This site, on a conserved cytoplasmic protein from Staphylococcaceae, posed a problem of mixed chemistry. Its helices and loops set charged and amide side chains among leucines, prolines and exposed backbone, so a binder had to cover greasy patches without stranding the polar groups beside them.

Target: MNNEELESRLLLIKQSIDVLQEELAPNLKTKDLVLLRYGYNVDEIKQLNNYLFRLTTENKKITKSEIKSKLCEIRNLPEIPMGQVNDVLEGYRLTC

Starting nanobody: QVQLVQSGGGLVQAGGSLRLSCAASVRGFYIAPMGWYRQAPGKQRELVADINYRGETHYADSGKGRFTISRDNAKNTVYLQMNRLKPEDTAVYYCHATLFGSEHNHAWGQGTQVTVSS

All structures and binding effects here were computed, not measured, and may be mistaken. Numbering runs sequentially along each chain, without an antibody scheme.

## Trial 1: Y53F

Y53F removed the hydroxyl from a CDR2 tyrosine that grazed the target's Q15 and D18. Predicted affinity held steady, so the starting design remained the current lead. The variant had no reliable pose, which left its contacts uncertain.

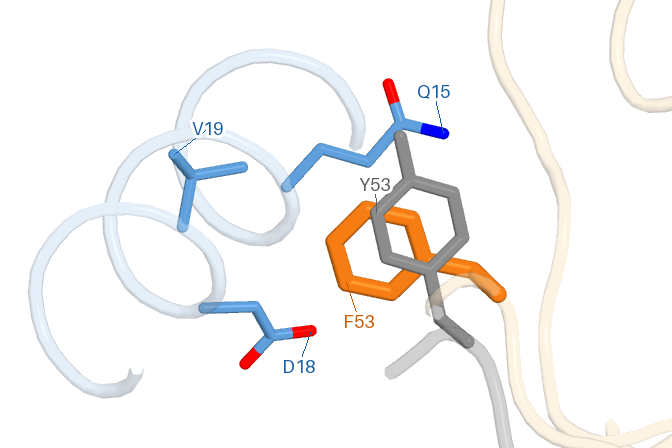
Y53F near target Q15, D18 and V19, with the old side chain gray, the new one orange and target residues blue. Dashes in these pictures mark polar contacts in a single prediction; the description keeps to bonds found in a majority of the models.

## Trial 2: H106N

H106N replaced a CDR3 histidine that hydrogen-bonded to the backbone of target R75 and rested on L77. With this change, expected affinity increased, and the variant became the current lead. Asparagine kept both contacts and added a hydrogen bond to the backbone of target N76, suggesting that its compact amide suited this loop. Binder Y53 also settled against target Q15.

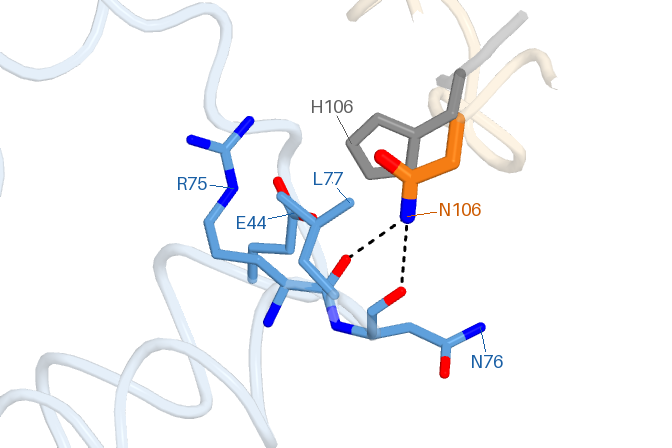
H106N beside target R75, N76 and L77.

## Trial 3: N105R

N105R put a long, positive side chain where a CDR3 asparagine hydrogen-bonded to target E44. The computed call was worse than the current lead. Arginine formed a salt bridge with E44 and lay against target N41, but also came close to the target's positive R75. Repulsion, along with a lost backbone hydrogen bond from binder E103 to N41, may have outweighed the gain.

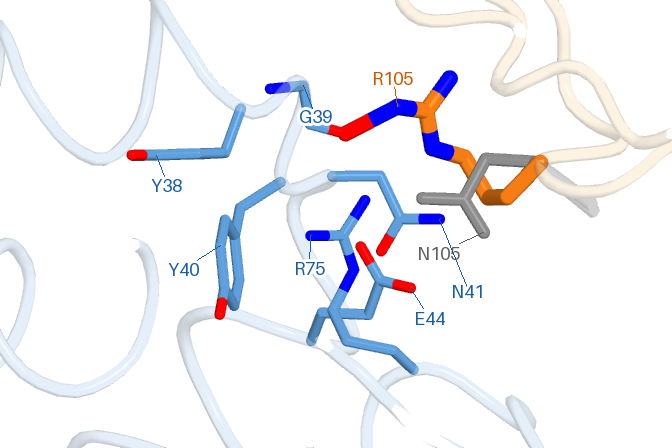
N105R among target N41, E44 and R75.

## Trial 4: L99F

L99F enlarged a CDR3 residue that had no lasting contact with the target. Its predicted effect on binding was unfavorable. Phenylalanine found no steady partner either, and binder Y53 lost its packing on target Q15, so the cost was probably indirect.

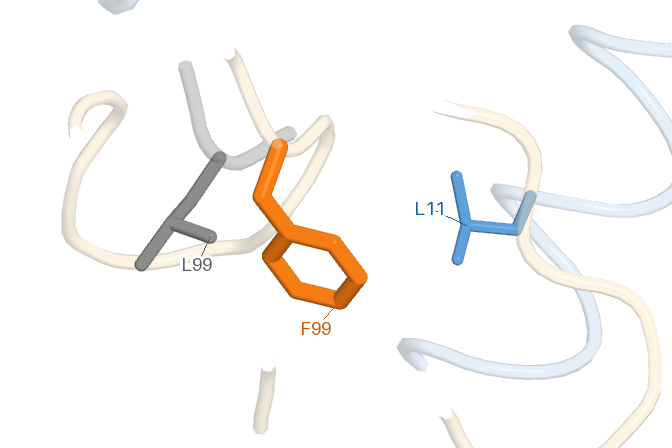
L99F with target L11.

## Trial 5: T98D

T98D introduced a negative charge where a CDR3 threonine sat against target G39. This binder was predicted to underperform the current lead by a wide margin. No dependable pose emerged. Glycine lets a partner approach the backbone closely, and such a spot may have accommodated a carboxylate poorly.

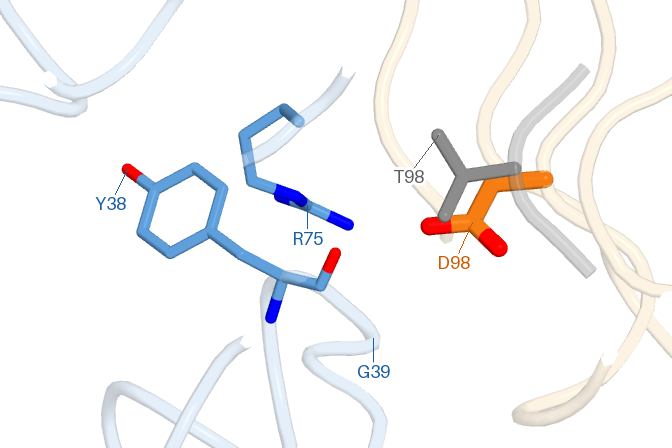
T98D near target Y38, G39 and R75, with the variant laid onto the earlier design's pose.

## Trial 6: H96W

H96W placed a larger ring where a CDR3 histidine leaned on target L77. In this variant, modelled binding was far weaker than in the current lead. Its placement was uncertain, so crowding by tryptophan was only a plausible explanation.

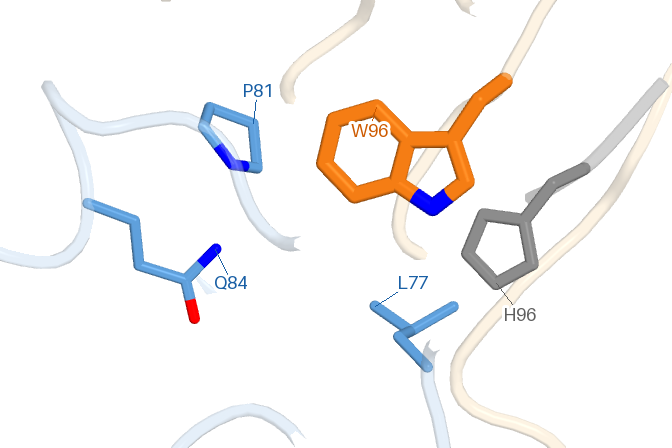
H96W near target L77, P81 and Q84.

## Trial 7: T98Q

T98Q swapped the threonine on target G39 for a longer, neutral residue. Predicted affinity fell sharply, again without a trustworthy pose. Charge alone therefore could not explain both results here; the site more likely needed threonine's short, branched shape.

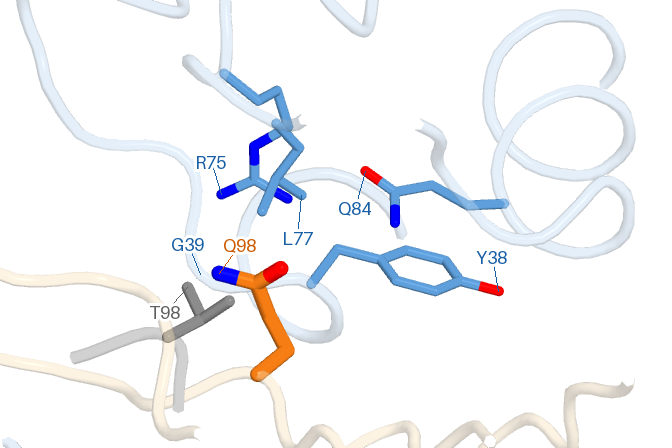
T98Q near target Y38, G39 and R75.

## Trial 8: N105G

N105G removed the side chain that hydrogen-bonded to target E44. Expected affinity decreased, and the pose became doubtful. Glycine could not supply that bond and may also have loosened CDR3. Together with arginine, it pointed to a preference for asparagine's particular size and polarity.

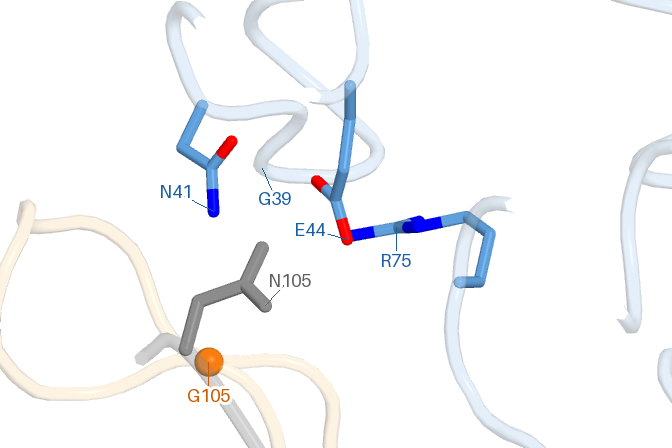
N105G near target G39, N41 and E44.

## Trial 9: N52L

N52L made a CDR2 residue hydrophobic where it had only brushed target R37. The computed call was far better, making this the current lead. Leucine packed against target R37 and Y38, and binder P33 also met Y38. Covering the arginine's hydrocarbon stem and the tyrosine ring probably drove the gain, which came even though binder E56 lost its salt bridge to R37 and neared the target's negative D87.

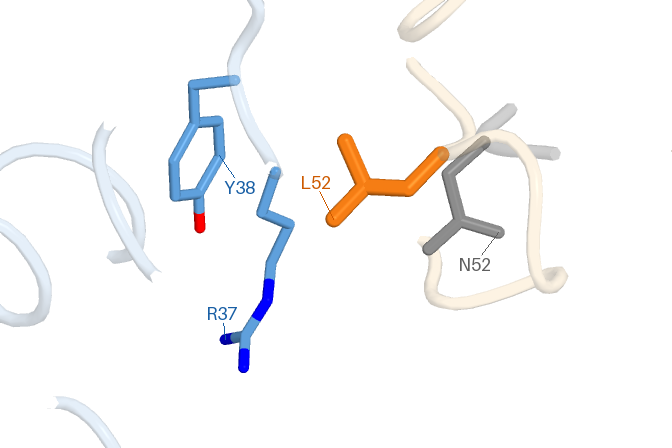
N52L beside target R37 and Y38.

## Trial 10: Y53R

Y53R replaced the CDR2 tyrosine, which by now hydrogen-bonded to target Q15. The predicted effect on binding was neutral, and the change was not kept. Arginine only skimmed target Q15 and D18, while binder R54 gained a hydrogen bond to the backbone of target P26. The tyrosine's bond appeared dispensable.

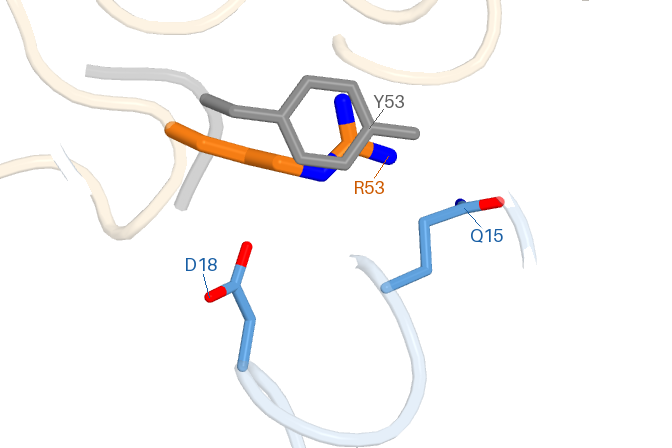
Y53R near target Q15 and D18.

## Trial 11: F29S

F29S shrank a CDR1 residue that made glancing contact with target L11. The variant matched the current lead in predicted binding and was set aside. Serine stayed at the fringe, near target E7 and L11, suggesting that the ring had contributed little.

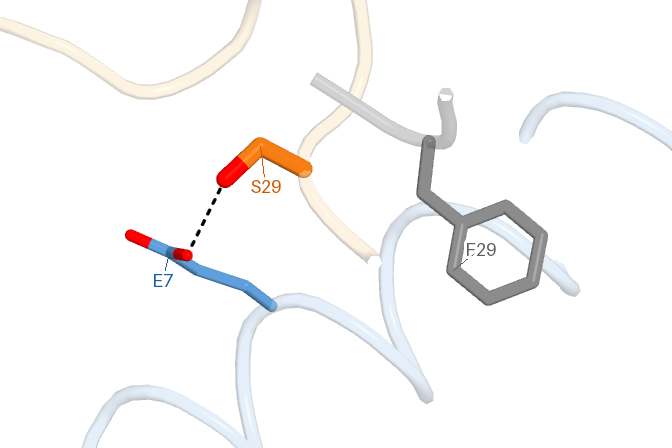
F29S near target E7, with the old binder laid onto the new pose.

## Trial 12: F29L, E103D, N105I

F29L, E103D and N105I came together. Binder F29 and E103 had lightly touched target L11 and N41, respectively, while N105 hydrogen-bonded to target E44 and the G39 backbone. Modelled binding was weaker than in the current lead. L29 and D103 had no steady contacts, and I105 lay on target N41 and E44 without hydrogen bonding. Losing the amide was a likely cause, though no change was isolated.

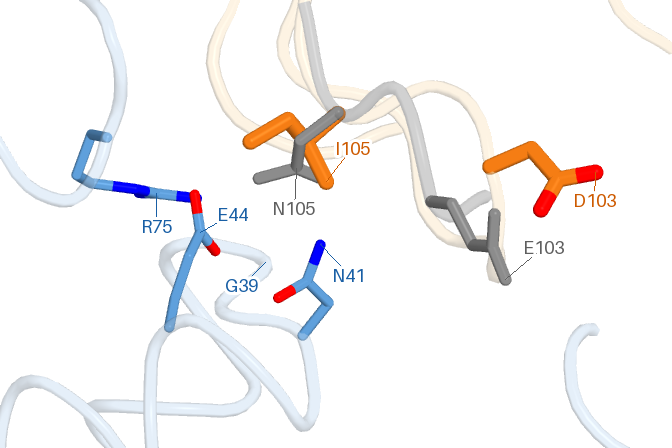
N105I and E103D near target G39, N41 and E44.

## Trial 13: L52R

L52R put a positive charge in place of the leucine covering target R37 and Y38. Predicted affinity fell. Arginine still lay against R37, now pairing like charges, but left Y38; binder P33 also lost Y38, and binder T98 lost target G39. As with the original asparagine, a polar side chain seemed to serve this patch less well than leucine.

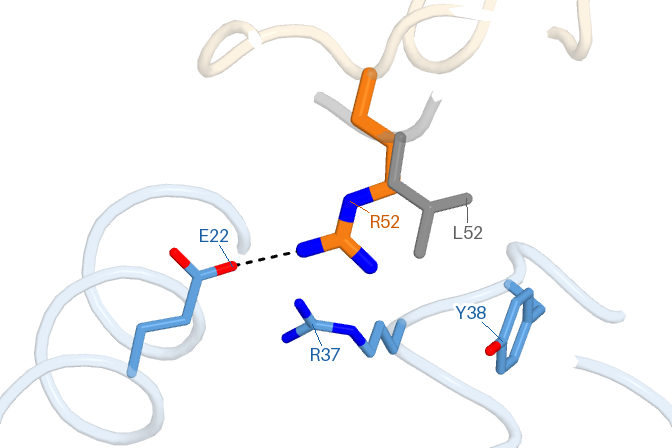
L52R near target E22, R37 and Y38.

## Trial 14: F29M, Y30G, N105V

F29M and Y30G altered CDR1 residues that respectively grazed and packed on target L11, while N105V replaced the amide bonded to target G39 and E44. Expected affinity decreased. Neither CDR1 replacement held a steady contact, and valine made only faint contact with target N41, E44 and R75. Lost packing, lost hydrogen bonds or both could have been responsible.

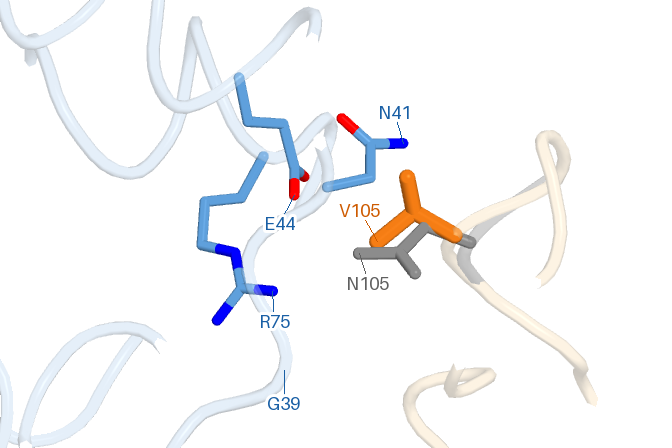
N105V near target G39, N41, E44 and R75.

## Trial 15: P33I, Y53F, G101L

P33I, Y53F and G101L spanned all three CDRs. Binder P33 had rested on target Y38, Y53 had hydrogen-bonded to target Q15, and G101 had scarcely reached target E7. The computed call was better, and all three entered the current lead.

I33 stayed on Y38, F53 only brushed target D18, and L101 packed against target E7, L10 and L11. Binder E56 also regained its salt bridge with target R37. The new hydrophobic contact at 101 was an attractive explanation, and Y53F alone had been neutral earlier, but the credit could not be divided.

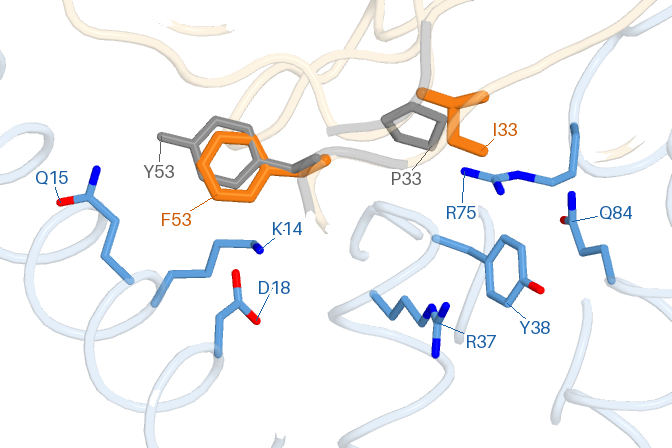
P33I and Y53F near target Q15, D18, R37 and Y38.

## Trial 16: E103P

E103P altered a CDR3 residue whose backbone hydrogen-bonded to target N41. The predicted effect on binding was negligible, so glutamate stayed. Proline made only slight contact with N41; its rigidity may have offset the lost bond, or the bond mattered little.

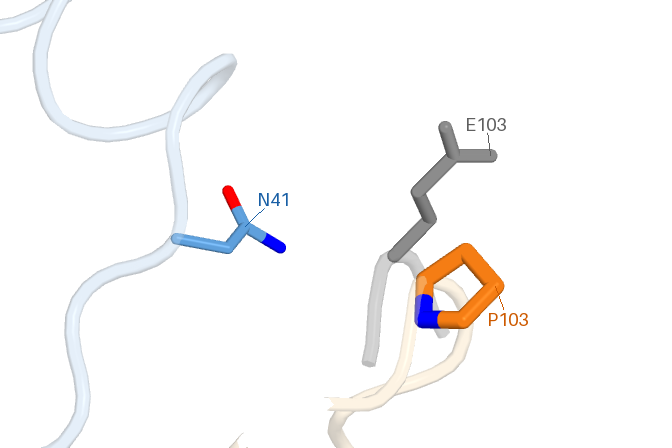
E103P beside target N41.

## Trial 17: Y30R

Y30R replaced a CDR1 tyrosine that packed on target L11 and Q15 and hydrogen-bonded to Q15. The variant matched the current lead in predicted binding and was not adopted. Arginine lost Q15 but still lay on L11, where its hydrocarbon stem perhaps stood in for the ring.

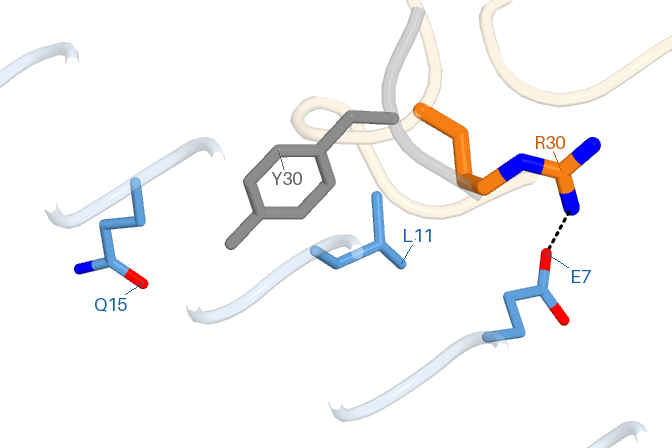
Y30R near target E7, L11 and Q15.

## What the target wants

The best design carried P33I, N52L, Y53F, G101L and H106N. It had a confidently modelled interface and was predicted to bind far better than the start.

Final nanobody: QVQLVQSGGGLVQAGGSLRLSCAASVRGFYIAIMGWYRQAPGKQRELVADILFRGETHYADSGKGRFTISRDNAKNTVYLQMNRLKPEDTAVYYCHATLFLSEHNNAWGQGTQVTVSS

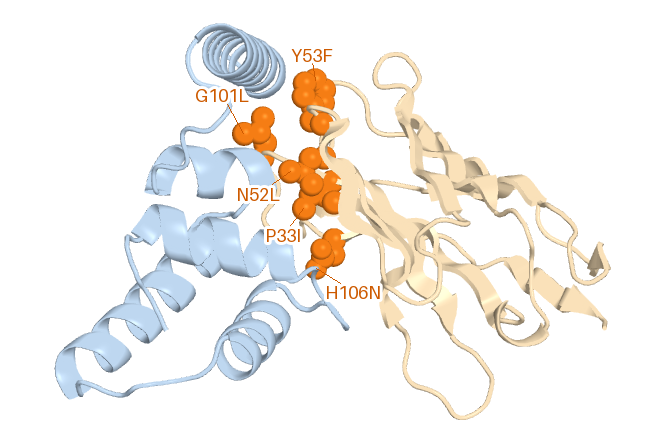
The final complex, with the target pale blue, the binder pale orange and side chains that differ from the start as orange spheres.

The predictions favor hydrophobic cover on the target's R37 and Y38, most clearly from binder L52, with I33 alongside. Binder F100 and L101 covered the target's helical patch around L10, L11 and K14, although L101 was never tested alone. Binder framework residues Y37, R45, L47 and W108 held the target loop from L77 to P81 and were never varied.

Where target backbone is exposed, the predictions favor compact polar residues on the binder: N105 for G39 and E44, N106 for R75 and N76, and T98 against G39. Binder positions 29, 53 and 103 tolerated substitution, and 30 accepted arginine. The predictions argue against larger rings at binder positions 96 and 99, aspartate or glutamine at 98, giving up the amide at 105, and arginine at 52 or 105, where the target's own arginines lie close.